# Mutating a nanobody against a TfoX family protein

The target was a TfoX family protein from Alphaproteobacteria.

Target sequence: MDRDHLADLFEPFGRVTIRRMFSGFGISADGVNFALVIQDAIYLRADAATIAKFEAEGSRPFSYTTRLRTVTVASYWRLPDRLLDEPDEFAMWSRAALAAAERAALEKARKPSSKPRVAKATTPKLKPRQRRA

Starting nanobody, numbered sequentially along the chain: DVQLQESGGGSVQAGGSLTLSCTASGLTSSYNFMGWYRQAPGKERELIATIRPDRRIYYKDSVQGRFIITRDNTGDNTKSTVTLQMNRLKPEDTAVYYCNTFDLATSEETWGQGTRVTVSS

In silico complex, binder last:
Amino acid sequence: MDRDHLADLFEPFGRVTIRRMFSGFGISADGVNFALVIQDAIYLRADAATIAKFEAEGSRPFSYTTRLRTVTVASYWRLPDRLLDEPDEFAMWSRAALAAAERAALEKARKPSSKPRVAKATTPKLKPRQRRA
Amino acid sequence: DVQLQESGGGSVQAGGSLTLSCTASGLTSSYNFMGWYRQAPGKERELIATIRPDRRIYYKDSVQGRFIITRDNTGDNTKSTVTLQMNRLKPEDTAVYYCNTFDLATSEETWGQGTRVTVSS
Repeated sequence: MDRDHLADLFEPFGRVTIRRMFSGFGISADGVNFALVIQDAIYLRADAATIAKFEAEGSRPFSYTTRLRTVTVASYWRLPDRLLDEPDEFAMWSRAALAAAERAALEKARKPSSKPRVAKATTPKLKPRQRRA
Repeated sequence: DVQLQESGGGSVQAGGSLTLSCTASGLTSSYNFMGWYRQAPGKERELIATIRPDRRIYYKDSVQGRFIITRDNTGDNTKSTVTLQMNRLKPEDTAVYYCNTFDLATSEETWGQGTRVTVSS
């Protein structure tokens, strides 16, 4: 998948920046990366608000295997292949991916002293999200 | 907050070698692409080399075989140092070289301030 194909795919979404990243591409809007192309597959930024949609389509997060274990990157999920033929829906999923990336950036800015840790990413725990003025 | 400390660079005659180094600190995970871009005057910034979290390496064709990227992480993965050994340098390699990190977990990207490399004939 080359830069020209990607530009065509994202045209209904709007203006994007497509640049090379490790044998593939990174895709951003207004400086926010929201999609990756790895090994000719498109992965969209995801979070707790959107992951269920990927699961319903049988999608999986990006993963890779080391000698000791498989590492799963839950922040990027494979674009369902059917969306390659659905330009308006592809644009909606892409906007949801941008929104997920923006939520992550805002969350990072709110917690300078709290380090994001362990992402065991189990169910939402009873530990309430501390809101501060 | 990821911070990048770049070092290396300078002027060298064609055929010479230089080593660039970049230490990223404040990393929140081990899920980072790290690498180098360069920008010559009047040209677009271009990717030169990256190293994925799974240690797969990319080189731009024009530097393949001449440049060597390596990565060393601390045991707790809060710091990583990436080194670009540039051999058999050509005048076409003259550019400002930028260290870059991209955190796959947060999608946060950080750029270095840039390191000038001048290769004279």

No experiment stands behind the structures or binding outcomes described here; all are computed predictions.

## Round 1: P53I and T106Y

Under P53I and T106Y, predicted affinity for the target went down. The binder's Pro53, in CDR2, had rested against target Tyr64, while Thr106, in CDR3, only grazed target Arg45. With larger side chains at both positions, the nanobody could not be placed reliably on the target. Either mutation could have been responsible, and the starting design remained the running best.

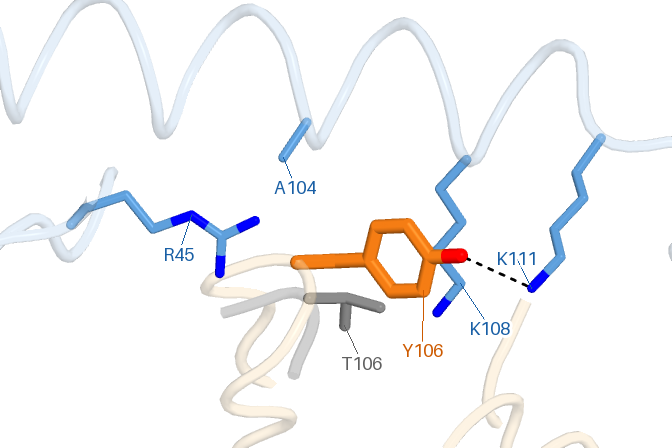
T106Y is shown near target Arg45 and Lys108, with the old side chain in gray, the new one in orange and target residues in blue. Each close-up shows one of several predicted models, with close polar atoms joined by dashes; only those that persist from model to model count as bonds in the text.

## Round 2: A105M and T106R

The A105M and T106R changes in CDR3 seemed to do little to predicted binding. The backbone of binder Ala105 had hydrogen-bonded to target Ser75, whereas Met105 found no consistent partner. Arg106 brushed target Arg45 as lightly as threonine had, and binder Tyr58 lost its packing against target Phe22. The contacts did not explain why these losses were tolerated. Neither mutation was kept.

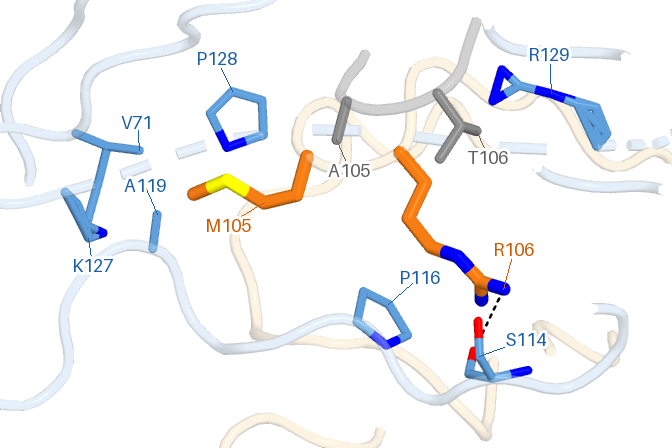
A105M and T106R are shown with target residues including Val71, Ser114 and Pro116.

## Round 3: D54Y

D54Y, in the binder's CDR2, sharply weakened predicted binding. Asp54 had sat against target Tyr64, and the tyrosine variant had no dependable binding geometry. Aromatic rings can stack favorably, but only with enough room and a suitable angle, which this position may not have offered. The mutation was dropped.

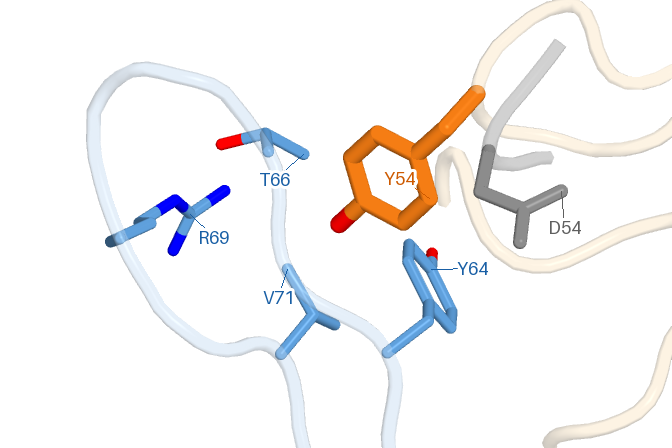
D54Y is laid onto the earlier design's pose, beside target Tyr64, Thr66, Arg69 and Val71.

## Round 4: D54S and S107A

The effect of D54S and S107A on modelled binding was negative. Serine shortened the binder side chain lying against target Tyr64 and removed its charge. In CDR3, Ser107 had hydrogen-bonded to target Arg45 and Tyr76, and alanine has no hydroxyl to offer such partners. The variant's placement was uncertain and the two effects could not be separated. Both mutations were discarded.

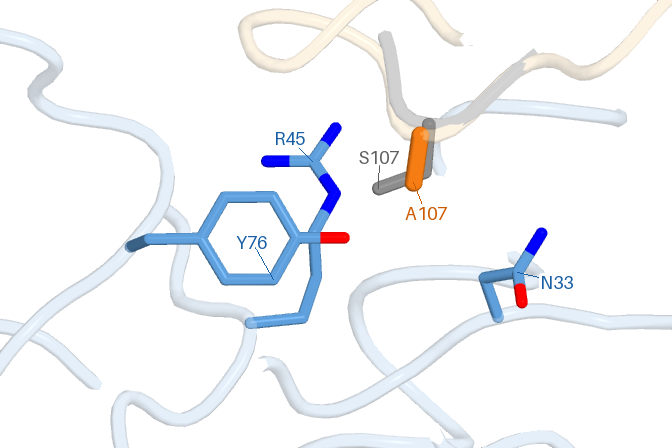
S107A is laid onto the earlier design's pose, near target Asn33, Arg45 and Tyr76.

## Round 5: F102Y

It seemed that F102Y left predicted affinity about where it was. Phe102, in the binder's CDR3, had nestled against target Met21, Asn33 and Leu36. Tyrosine kept the Met21 contact and gave up the others, while gaining a hydrogen bond to target Tyr76. The polar gain may have offset the lost packing. Phenylalanine stayed.

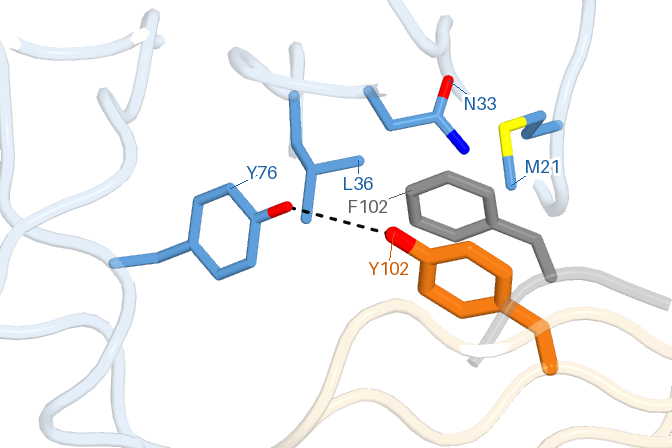
F102Y is shown among target Met21, Asn33, Leu36 and Tyr76.

## Round 6: P53F

The binder with P53F was predicted to underperform the running best. Replacing the compact proline beside target Tyr64 with a phenyl ring left no convincing model of the complex. Together with the less direct evidence from P53I, this suggested that extra hydrophobic bulk did not suit this part of CDR2. The mutation was set aside.

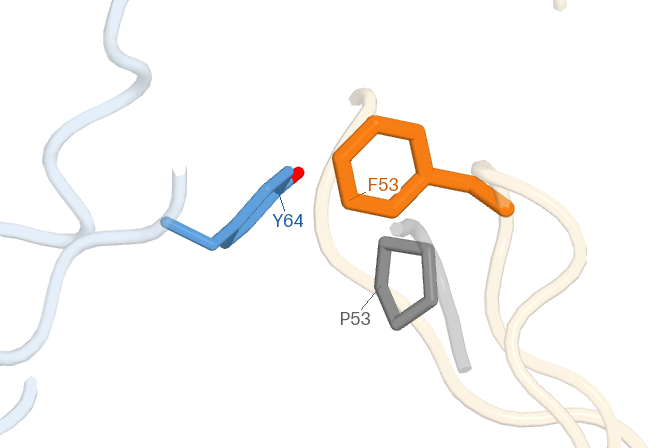
P53F is laid onto the earlier design's pose, next to target Tyr64.

## Round 7: S107G

Under S107G, computed affinity fell. The binder serine that had bonded to target Arg45 and Tyr76 was now changed alone, and the variant's position on the target became uncertain. Glycine can loosen a loop, but it also shares alanine's lack of a hydroxyl, so lost hydrogen bonding was a plausible explanation for both substitutions. Ser107 was retained.

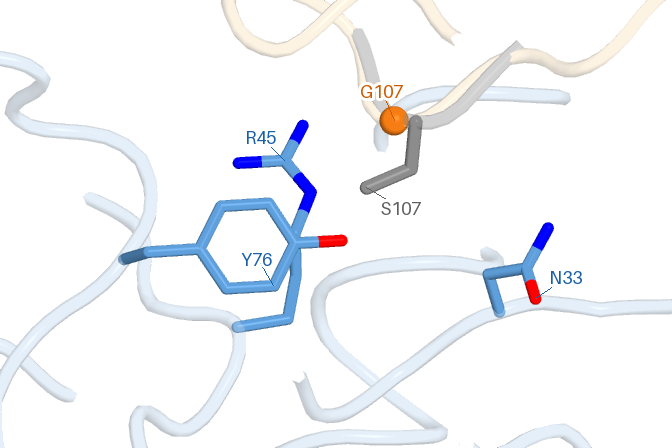
S107G is laid onto the earlier design's pose, with target Asn33, Arg45 and Tyr76.

## Round 8: T106P

The T106P change appeared to hurt predicted binding. Binder Thr106 had hardly reached target Arg45, yet the proline variant could not be positioned with confidence. Proline restricts the backbone and removes an amide hydrogen, so it may have distorted CDR3 between neighbors that did bond to the target. It was not carried forward.

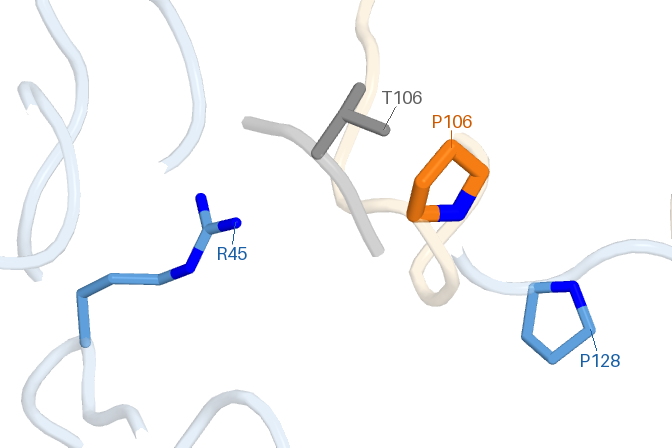
T106P is shown with target Arg45 and Pro128.

## Round 9: P53E

P53E, in the binder's CDR2, strengthened predicted binding. Glu53 still lay against target Tyr64, as proline had, and added a hydrogen bond to it. Glutamate plausibly suited this spot because its methylene groups can touch a ring while its carboxylate accepts a hydrogen bond. The nanobody also shifted on the target, so the gain may not have been purely local. This variant became the running best.

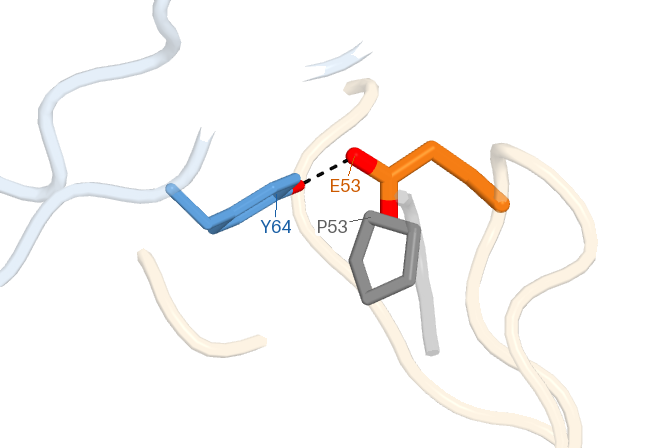
P53E is shown beside target Tyr64, with the old binder laid onto the new pose.

## Round 10: E108Y

The effect of E108Y on predicted binding was strongly negative. In the running best, the binder's CDR3 residue Glu108 lay along target Lys108 and formed a salt bridge with it. Tyrosine could not supply that negative charge, a likely reason why no trustworthy complex emerged. Glu108 stayed.

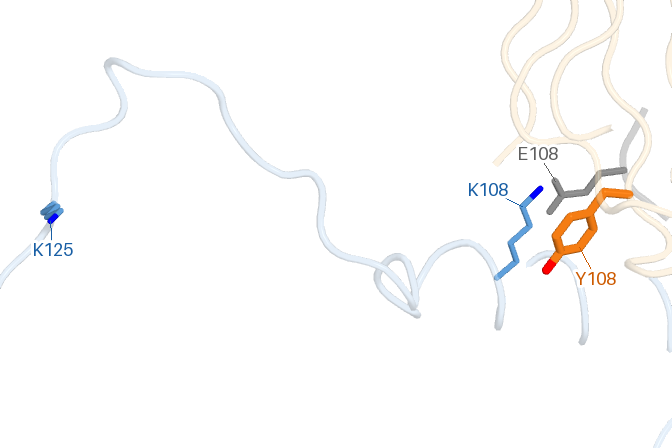
Binder mutation E108Y is shown with target Lys108 and Lys125.

## Round 11: L104Q

L104Q appeared to leave computed affinity far lower. Binder Leu104, in CDR3, had tucked against target Tyr64 and Val73 while its backbone hydrogen-bonded to target Ser75. The glutamine variant had no reliable bound arrangement. Its polar amide was probably a poor match for that largely nonpolar patch, and the mutation was rejected.

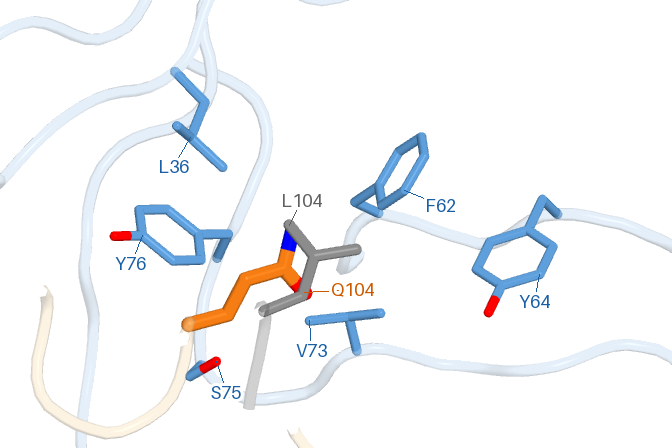
L104Q is laid onto the earlier design's pose, among target residues including Tyr64, Val73 and Ser75.

## Round 12: F102L

The binder with F102L fell far short of the running best in predicted binding. Phe102 had been pressed against target Met21 and Leu36, and with leucine the binding geometry was unresolved. Leucine is hydrophobic too, but smaller and branched. Since tyrosine had been tolerated earlier, the site seemed to need a broad, flat ring. Phe102 was kept.

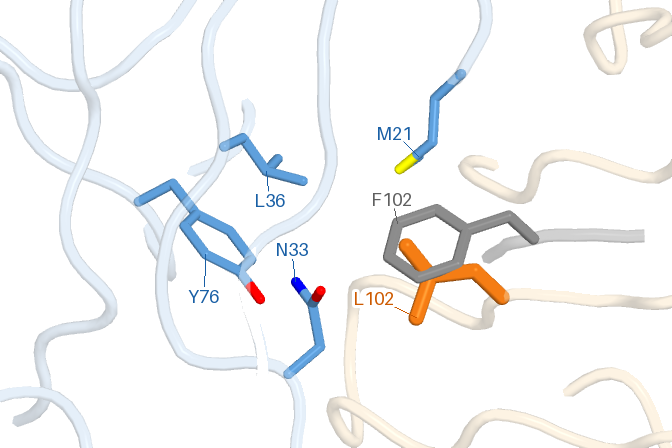
F102L is shown with target Met21, Asn33, Leu36 and Tyr76.

## Round 13: F33W

Under F33W, predicted affinity went up. This binder CDR1 position leaned on target Phe22 both before and after the mutation, although the nanobody settled somewhat differently. Tryptophan's larger ring system may have covered the target's phenylalanine more fully. F33W joined P53E in the running best.

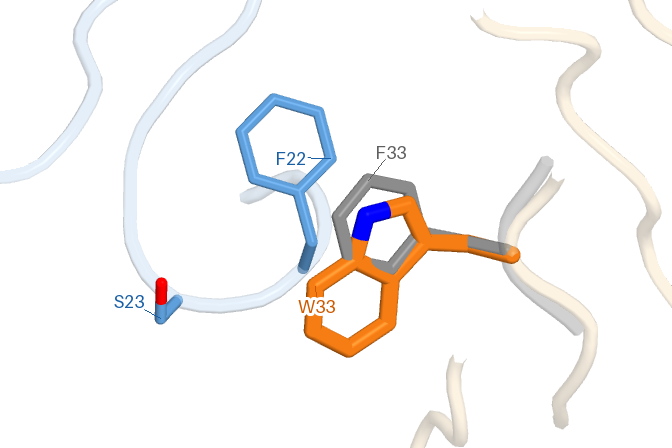
F33W is shown beside target Phe22 and Ser23.

## Round 14: E109D

The E109D change seemed to help modelled binding. Asp109, in the binder's CDR3, preserved glutamate's salt bridge to target Arg19 and added a hydrogen bond to target Asn33. The shorter side chain may have placed the same charge where it could serve both partners. Binder Ala105 lost its backbone bond to target Ser75, but the variant still became the running best.

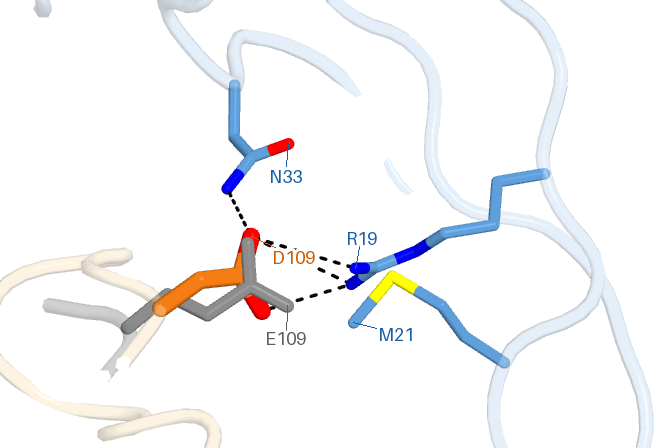
E109D is shown with target Arg19, Met21 and Asn33.

## Round 15: Y58V and A105L

Y58V in CDR2 and A105L in CDR3 together strengthened predicted binding. Binder Val58 gave up tyrosine's hydrogen bond to target Arg20 but stayed against target Phe22 and Ser23. Where Ala105 had only skimmed target Arg45 and Ser75, Leu105 reached target Val73 and restored the backbone bond to Ser75, perhaps because the nonpolar contact steadied the loop.

Elsewhere, binder Asp1 gained a salt bridge to target Lys108, and binder Asn100 a hydrogen bond to target Arg19. Neither mutation could be credited alone, and both were carried forward.

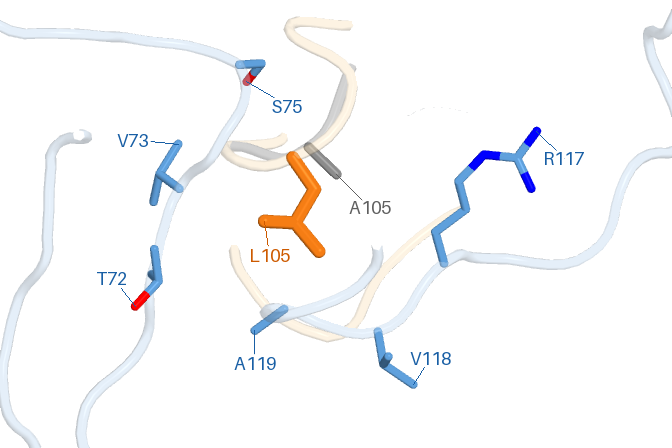
A105L is shown with target residues including Thr72, Val73 and Ser75.

## Round 16: R52P and F102Y

The effect of R52P and F102Y on computed binding was severely negative. Binder Arg52, in CDR2, had lain against target Phe22 and Tyr64, and Phe102 against target Met21, Asn33, Leu36 and Tyr76. The variant could not be placed dependably. Proline was the likelier cause, since it removed a long side chain and constrained the backbone, although F102Y had been neutral only in an earlier design. Neither mutation was kept.

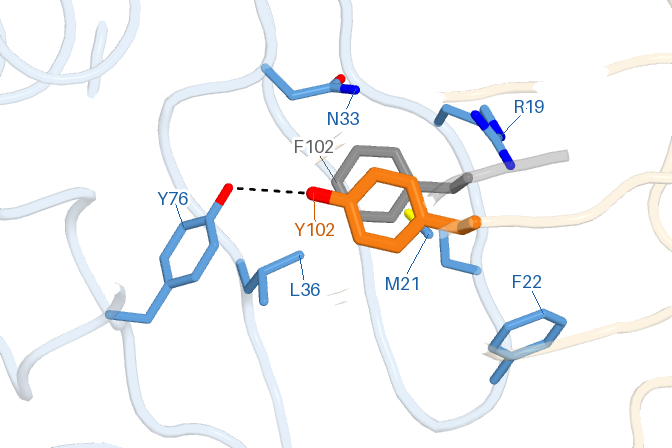
F102Y is shown among target residues including Met21, Asn33, Leu36 and Tyr76.

## What this target wants from a binder

The best design overall carried F33W, P53E, Y58V, A105L and E109D. It was predicted to bind far better than the starting nanobody, with a confidently modelled interface.

Final sequence: DVQLQESGGGSVQAGGSLTLSCTASGLTSSYNWMGWYRQAPGKERELIATIREDRRIVYKDSVQGRFIITRDNTGDNTKSTVTLQMNRLKPEDTAVYYCNTFDLLTSEDTWGQGTRVTVSS

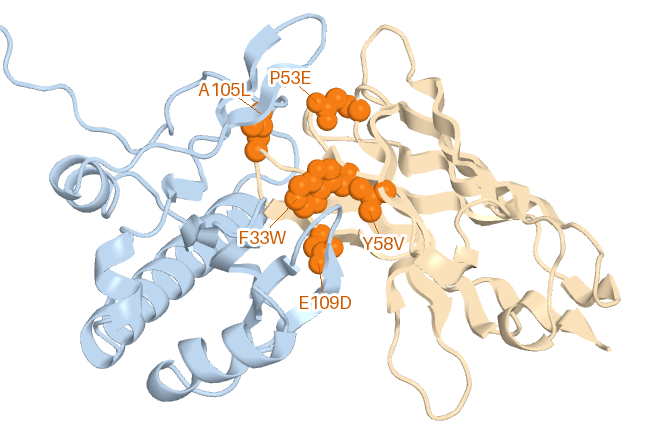
The whole final complex is shown with the target in pale blue, the binder in pale orange and the side chains that differ from the start as orange spheres.

The predictions favored aromatic rings at binder positions 33 and 102, covering the target's Met21, Phe22 and Leu36 patch. Tryptophan did better than phenylalanine at 33, and phenylalanine far better than leucine at 102. They also favored leucine at 104, against target Tyr64 and Val73, and the combination of Leu105 and Val58. Binder Arg52 probably helped by spanning target Phe22 and Tyr64. Framework residues Tyr37 and Leu47 contacted the target's Arg19 to Met21 strand but were never varied.

Around that packing, the predictions favored polar groups with specific partners: glutamate at binder position 53 for target Tyr64, serine at 107 for target Arg45 and Tyr76, glutamate at 108 for target Lys108, and aspartate at 109 for target Arg19 and Asn33.

They argued against large rings at binder positions 53, 54 and 108, a polar amide at 104, and removing the ring at 102 or the hydroxyl at 107. Proline was disfavored at 106, despite that position's faint contact with the target, and probably at 52 as well.